Client: Which surface of this Paenibacillus helix-turn-helix transcriptional regulator does my 87-residue minibinder cover?

The target: MNTEYDEQPVPMTTMDQVIHSFADHYQLTKRESEIMNLMVVYGYSNKELASHCMISEKTVKNHIEKIRNKVGAGSTRKLLSSFIVHQFTAQ

The starting binder: SLYEKYIRVLKRLAEKLAKEEDERVRRLRRFLLQFITSIIEKLGDTEQGVRQAEKVLDLFLDVMAEDPSLREIREEIQKEVEKEIKQ

Co-folded model of the target and the binder:
Amino acid sequence: MNTEYDEQPVPMTTMDQVIHSFADHYQLTKRESEIMNLMVVYGYSNKELASHCMISEKTVKNHIEKIRNKVGAGSTRKLLSSFIVHQFTAQ
Amino acid sequence: SLYEKYIRVLKRLAEKLAKEEDERVRRLRRFLLQFITSIIEKLGDTEQGVRQAEKVLDLFLDVMAEDPSLREIREEIQKEVEKEIKQ
Repeated sequence: MNTEYDEQPVPMTTMDQVIHSFADHYQLTKRESEIMNLMVVYGYSNKELASHCMISEKTVKNHIEKIRNKVGAGSTRKLLSSFIVHQFTAQ
Repeated sequence: SLYEKYIRVLKRLAEKLAKEEDERVRRLRRFLLQFITSIIEKLGDTEQGVRQAEKVLDLFLDVMAEDPSLREIREEIQKEVEKEIKQ
């Protein structure tokens, strides 16, 4: 084990790091965080999410509803804006 | 093209936000730039790229509506959207 050389170049803050912070704050599961990332960063529709994740659209909608409940967002649009607000107010 | 118009408006929004000294606004601008880069690199000039560019613009304008200090910038960008994109 060589700890001196395990360090990799530190990349600039990425969208993955932003998603991780948001997920920690709202206690999203790994699956919920993945769905959030695909919706926000890639703009995936429910159909695209279902295809990418190999699940039904009903299951996608259930995941989104659970995310919305954890965040306290009354709509998917509000959920997405909450993601941006989180970064706007975080340090 | 419609894609190019949306990308231009998004970049213009980033330019206007760059003039603000508030640290929160600087973080918002950095976040906007990450979205612009992602659209260009991952989606490109496609139907999906246009759709995502429009969504990102709308989301940022909604977030800015909650901050009175950003109202003028938001209104200027909305006017540009009306003039350059809605025909």

Consultant: A mostly helical, hydrophobic face including target M15, V40, Y42, L80, F83, I84 and F88, along with the charged E48 and R77. The binder's second and third helices lie across it. Every structure and every effect on binding here comes from computation, not experiment.

Client: The starting design is the baseline for the first trial, V25→L/L43→Y, where the old residues only graze target F88 and Y42, respectively. How does it affect recognition?

Consultant: Predicted recognition suffers. Binder L25 rests on target F88, and Y43 hydrogen-bonds to the target's G43 backbone. However, binder F35 shifts off target M15 and Q52 loses its bond to target V40, which may outweigh the gains.

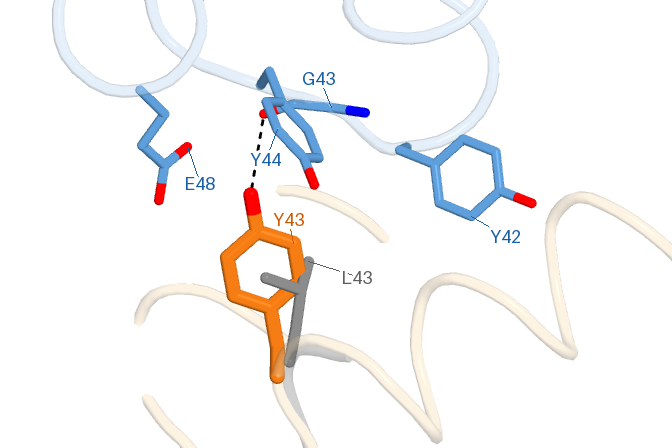
L43→Y near target Y42, G43, Y44 and E48, with the old side chain overlaid in gray, the new one orange and target residues blue. Each close-up shows one of several predicted models, with close polar atoms joined by dashes; the description keeps to bonds found in a majority of the models.

Client: Binder R24 lies against target F88, and K42 against target Y42. Does R24→V/K42→Y bind more or less avidly than the baseline?

Consultant: Less avidly, by prediction. Both replacements keep their partners, and although binder L59 leaves target S81, the contacts offer no clear explanation.

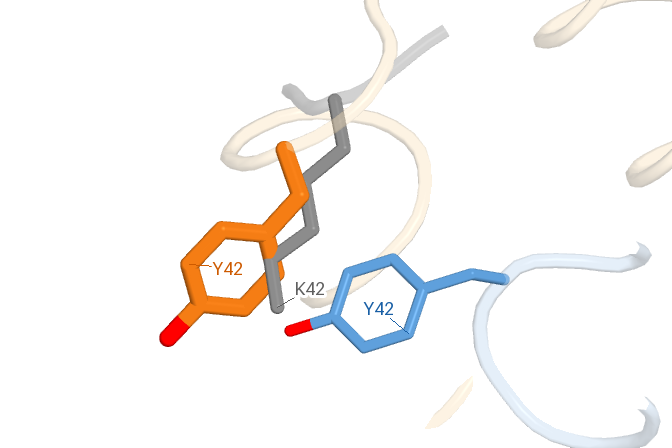
The binder's K42→Y beside the target's Y42.

Client: R24→Y/R51→N alters that F88 contact and a salt bridge to target E48. Stronger binder, weaker binder, or no change?

Consultant: A far weaker predicted binder, with no reliable placement on the target. Losing the charge pair may contribute, but so may the bulky tyrosine.

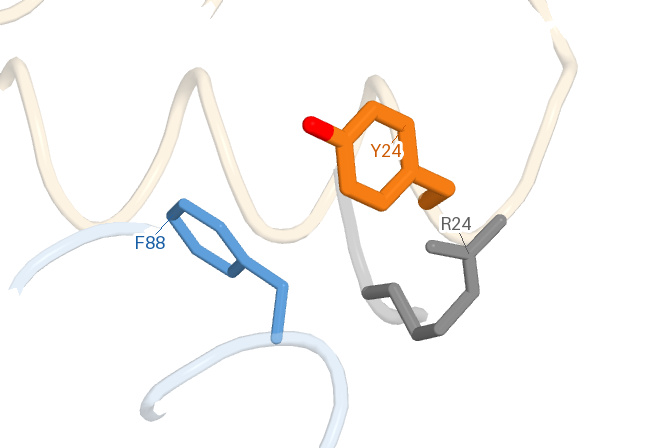
R24→Y with target F88.

Client: Binder R27 bonds to the backbone of target F88 and A90, while R30 has no steady partner. Is binding preserved, improved or reduced after R27→Y/R30→S?

Consultant: Reduced, in the model. The tyrosine bonds to target Q91 and the serine to target T13's backbone. These apparently fail to make up for the arginines.

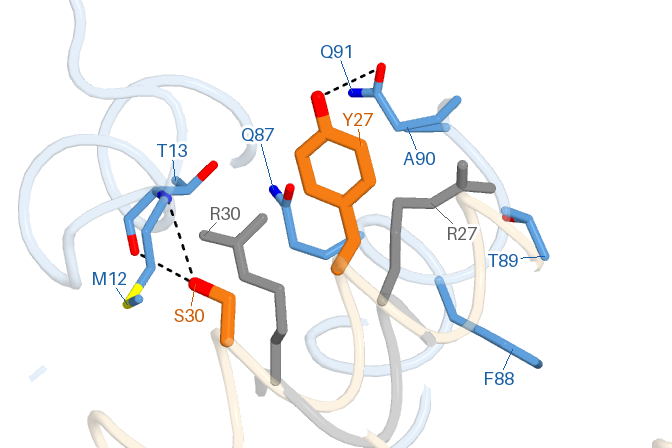
R27→Y/R30→S with target T13, F88, A90 and Q91.

Client: What does Q34→R/L70→A do to recognition? The glutamine bonds to target T13's backbone, and the leucine, on helix 4, brushes target F88.

Consultant: Predicted recognition is essentially the same, so the baseline stays. Arginine keeps the backbone bond, and alanine gives up only a marginal contact.

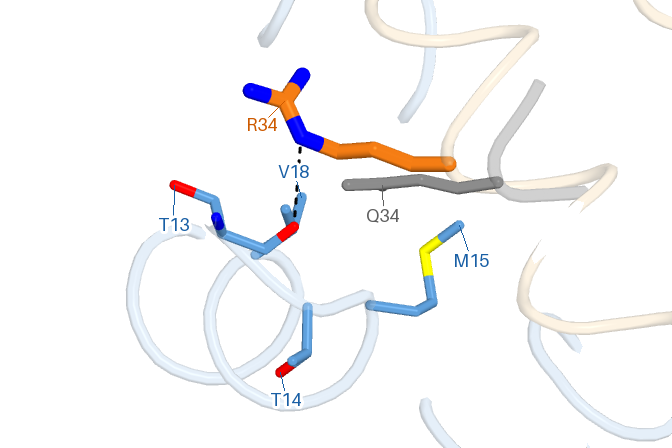
Q34→R near target T13, T14, M15 and V18.

Client: Is R24→Q/F60→Y more or less avid? The original residues sit against target F88 and I84, respectively.

Consultant: Far less avid, as predicted, and without a trustworthy bound structure. A hydroxyl may be unwelcome beside isoleucine, but neither mutation can be singled out.

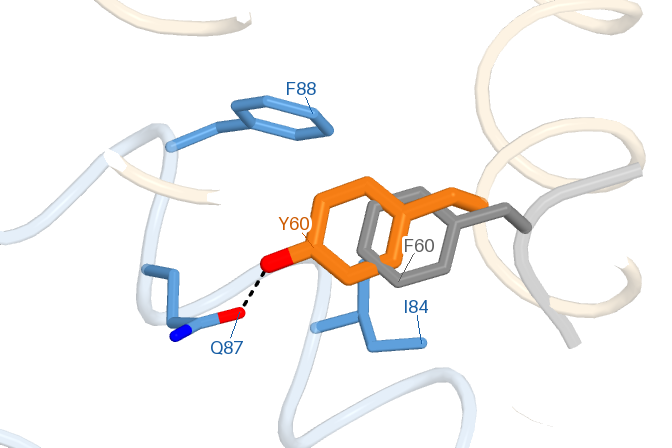
F60→Y with target I84, Q87 and F88.

Client: How would you classify R27→H/L28→D? The arginine bonds to the target's backbone at F88 and A90, and the leucine leans on that F88.

Consultant: As a much weaker predicted binder, with no dependable pose. Aspartate probably pays to bury its charge beside an aromatic ring, and histidine lacks arginine's reach.

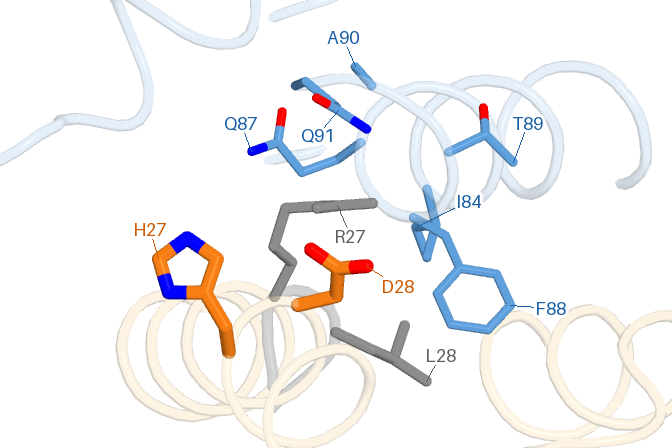
R27→H/L28→D overlaid on the baseline pose, near target I84, F88 and A90.

Client: On helix 3, Q48 bonds to target Y42's backbone, and L59 covers target L80, S81 and I84. What happens to binding with Q48→Y/L59→K?

Consultant: Predicted binding falls sharply, and no convincing complex emerges. Lysine's charge may suit that largely nonpolar patch poorly, though the tyrosine could share the blame.

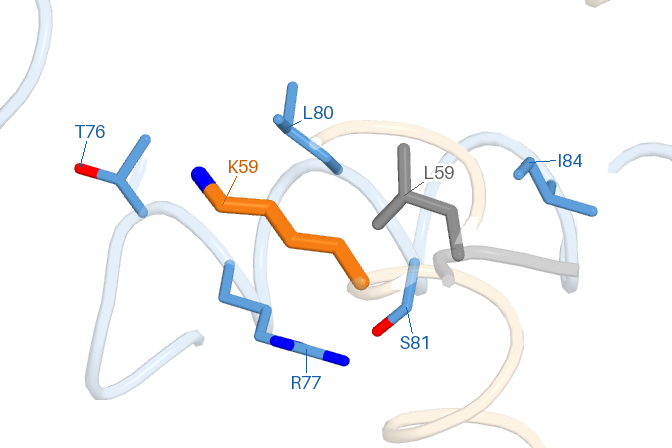
L59→K overlaid on the baseline pose, near target R77, L80, S81 and I84.

Client: How is recognition with L28→N/E54→R? The leucine contacts target F88, while the glutamate has no regular partner.

Consultant: It is predicted to suffer. Asparagine still meets F88, and arginine finds no steady contact. A polar amide is plausibly a poorer match for the ring than leucine.

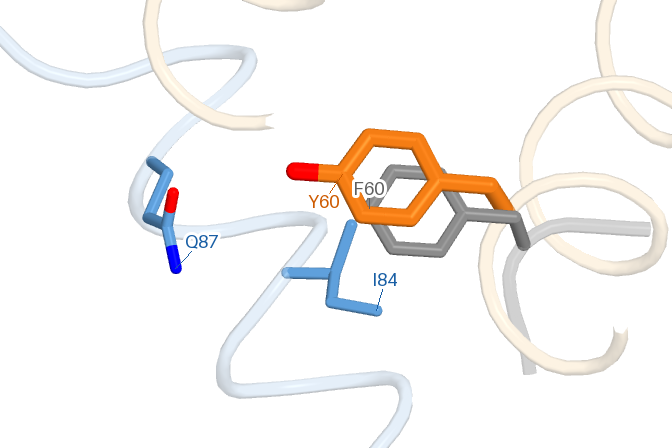
F60→Y with target I84 and Q87.

Client: Let me take that pair again in its proper turn, because R51→K/F60→Y comes first. It changes the salt bridge to target E48 and a contact with target I84. How does it affect recognition?

Consultant: Recognition suffers in the prediction. Tyrosine still touches I84, but lysine loses the bridge despite keeping the charge, suggesting that arginine's reach and geometry matter.

Client: Binder F31 nestles among target M15, V18, F83, I84 and Q87, while L43 skims target Y42. Does F31→Y/L43→F bind more or less avidly?

Consultant: Much less avidly, according to the model, which cannot place it with confidence. The pocket may resist a hydroxyl, or the added ring may crowd its neighbours.

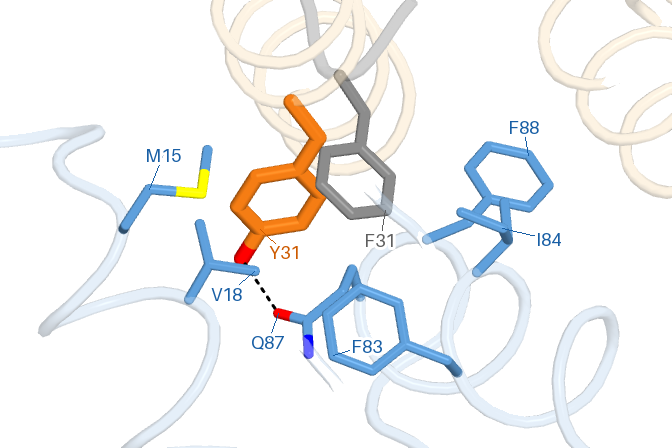
F31→Y among target M15, V18, F83, I84 and Q87.

Client: Now in sequence, where does L28→N/E54→R belong, with its change at the target F88 contact?

Consultant: Among the weaker predicted binders. Besides the more polar contact, binder R27 loses its bond to target A90.

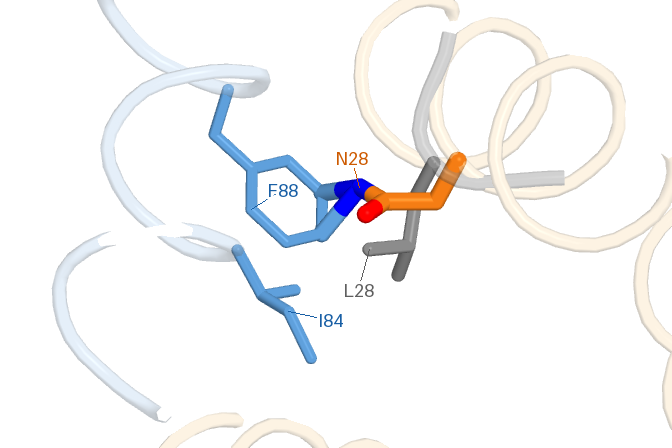
L28→N beside target I84 and F88.

Client: Q34→T/L59→S changes the partner of target T13 and the leucine over target L80, S81 and I84. Is binding preserved, improved or reduced?

Consultant: Preserved, by prediction, and the baseline is unchanged. Threonine meets target M15, and serine keeps only target L80, which binder F35 now also reaches. These contacts may compensate for the missing leucine.

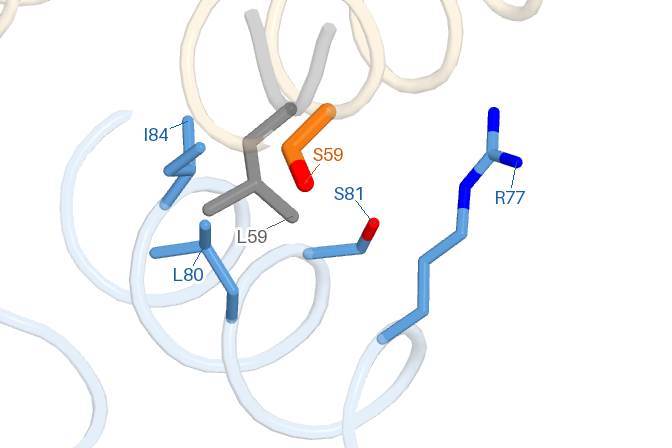
L59→S near target R77, L80, S81 and I84.

Client: How does F31→Y/R51→M affect recognition? It replaces the pocket phenylalanine and the arginine paired with target E48.

Consultant: Computed recognition declines. Tyrosine bonds to target Q87 and keeps V18 but loses M15, F83 and I84, while methionine has no stable partner. Both the lost packing and the lost bridge probably count.

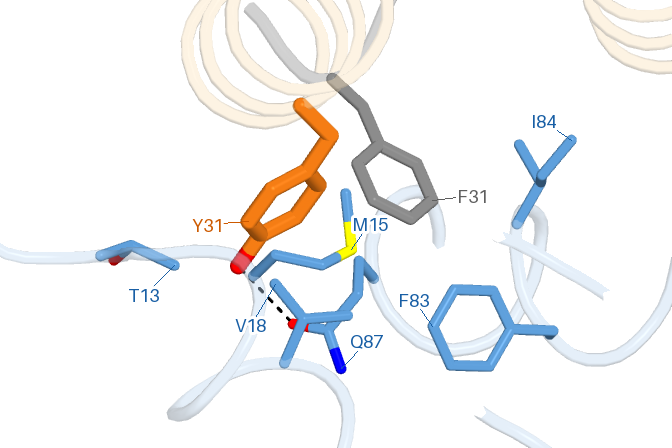
F31→Y with target M15, V18, F83, I84 and Q87.

Client: Binder Q48 bonds to target Y42's backbone, and V56 makes no steady contact. Is Q48→R/V56→W more or less avid than the baseline?

Consultant: Far more avid, in the prediction, and it becomes the baseline. Arginine keeps the backbone bond, lies along target Y42 and Y44, and forms a salt bridge with target E48. Tryptophan reaches target V40, L80, F83 and I84, apparently filling hydrophobic space that valine leaves open. Since the mutations arrive together, neither gets sole credit.

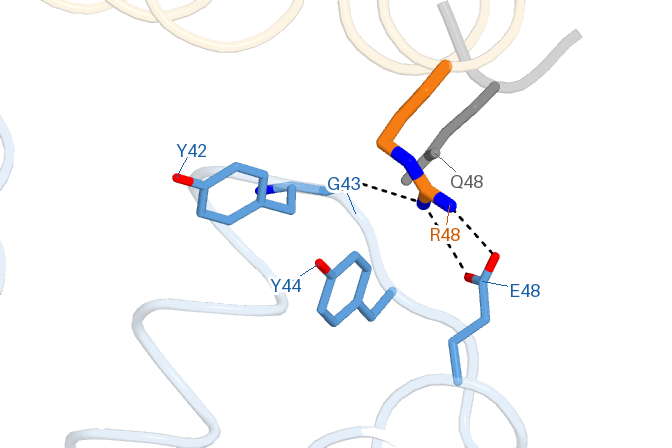
Q48→R with target Y42, G43, Y44 and E48.

Client: On that baseline, R24 touches target F88, while Q52 bonds to the backbone of target V40 and V41 and rests against Y42 and G43. Is R24→M/Q52→K stronger, weaker or unchanged?

Consultant: A weaker predicted binder. Methionine contacts target F88 and T89. Lysine keeps both backbone bonds but trades packing on target Y42 and G43 for V41, and its charge may be costly in so close a fit.

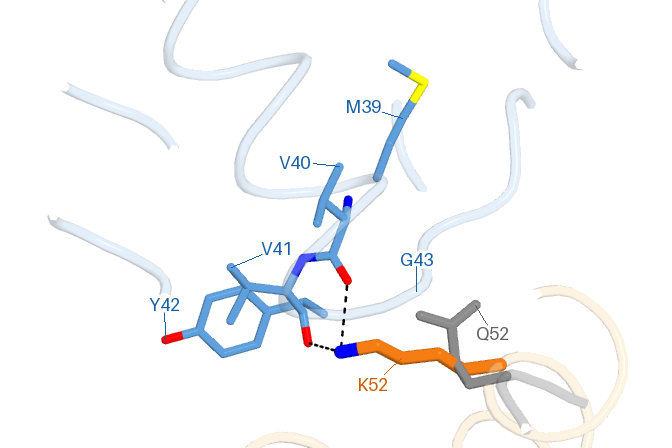
Q52→K near target V40, V41, Y42 and G43.

Client: What becomes of binding after Q52→Y/D62→E, which changes the same glutamine and the aspartate bridging to target R77?

Consultant: It is expected to drop greatly. Glutamate retains the bridge, but tyrosine loses the bond to target V41, and binder R48 stops packing against target Y42. The ring may be too bulky here.

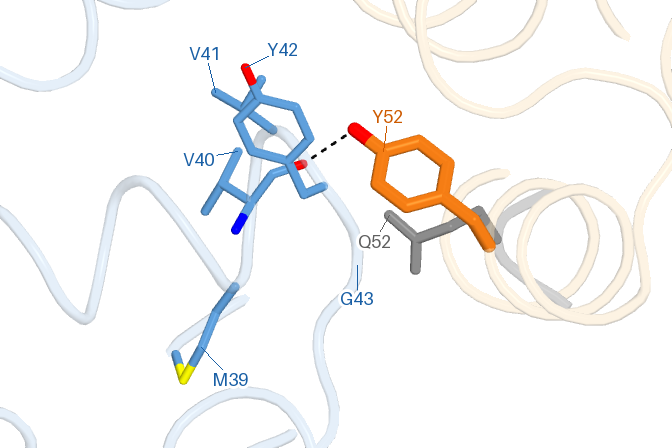
Q52→Y beside target V40, V41, Y42 and G43.

Client: And recognition with R24→F/K55→Q? The arginine lies on target F88, and the lysine lightly touches target G43 and L80.

Consultant: It suffers badly in the model. Phenylalanine keeps F88, the new glutamine grazes L80, and binder Q52 slips off target Y42. Such modest shifts do not explain the size of the loss.

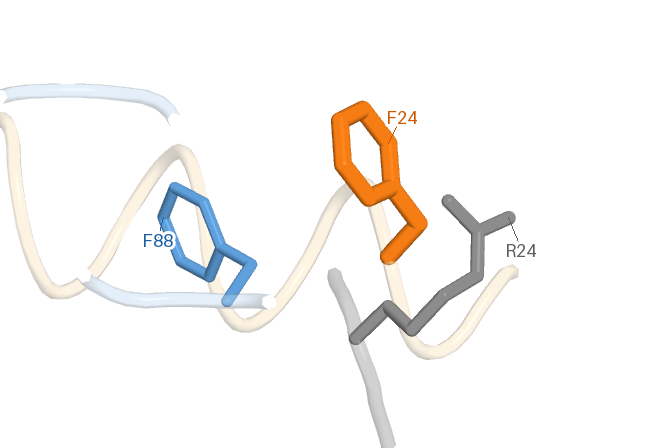
R24→F next to target F88.

Client: Binder R27 now bonds to target F88's backbone and touches A90, while L59 covers target R77, L80 and S81. Does R27→M/L59→I bind more or less avidly?

Consultant: Far less avidly, by prediction. Methionine touches F88 without the bond, and isoleucine exchanges target R77 for I84. Binder R24 also loses target F88, and W56 loses target F83, so disturbed neighbours may add to the cost.

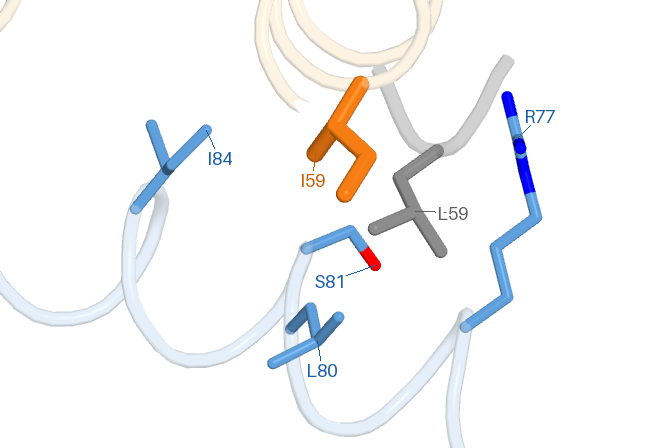
L59→I near target R77, L80, S81 and I84.

Client: R27→K/F35→L changes that same arginine and the phenylalanine against target M15 and V40. Stronger, weaker or no change?

Consultant: A stronger predicted binder, and the new baseline. Lysine only skims target Q87 and A90, and leucine keeps just M15. However, binder W56 gains a bond to target V40's backbone, and K55 settles against target L80. Perhaps the smaller leucine gives the tryptophan room, though this trial cannot separate the mutations.

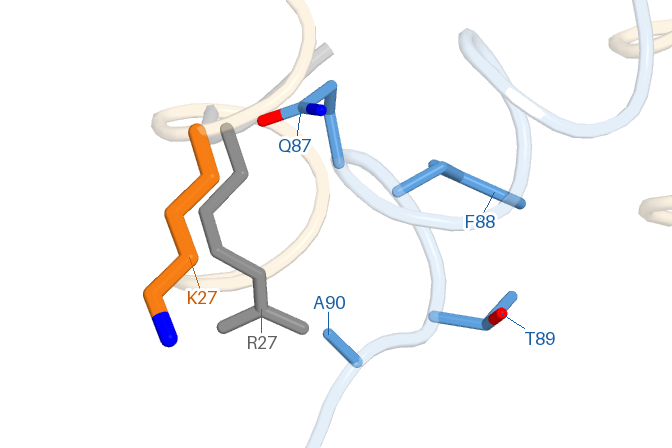
R27→K with target Q87, F88, T89 and A90.

Client: Which design is best overall?

Consultant: The one carrying R27→K/F35→L/Q48→R/V56→W, predicted to bind far better than the start, with a confidently modelled interface.

Its sequence: SLYEKYIRVLKRLAEKLAKEEDERVRKLRRFLLQLITSIIEKLGDTERGVRQAEKWLDLFLDVMAEDPSLREIREEIQKEVEKEIKQ

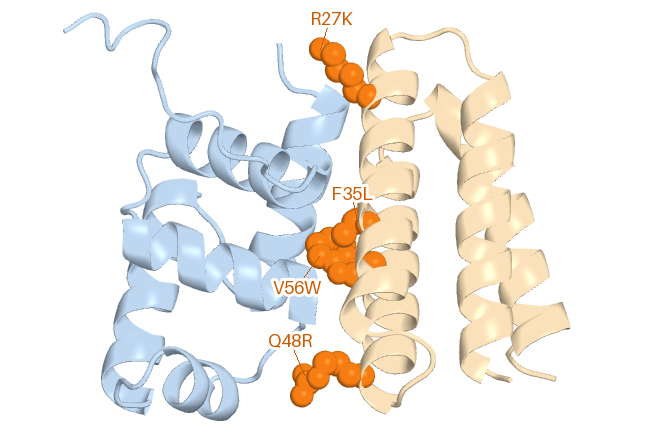
The final complex, with the target pale blue, the binder pale orange and the mutated side chains as orange spheres.

Client: So what does this target want from a binder?

Consultant: The predictions favor a hydrophobic centre: binder F31 in the pocket around target M15 and F83, W56 across target V40, L80 and I84, F60 on target I84, and L28 on target F88, with leucine sufficient at 35. Around it they favor well-placed polar groups: binder R48 at target Y42, Y44 and E48, Q52 on target V40's backbone, and an acid at 62 facing target R77.

They disfavor variants with polar residues at binder position 28, tyrosine at 31 or 60, lysine at 59, lysine or tyrosine at 52, or replacements for R24 or R51. Each preference comes from paired mutations, so its assignment to one position remains an inference.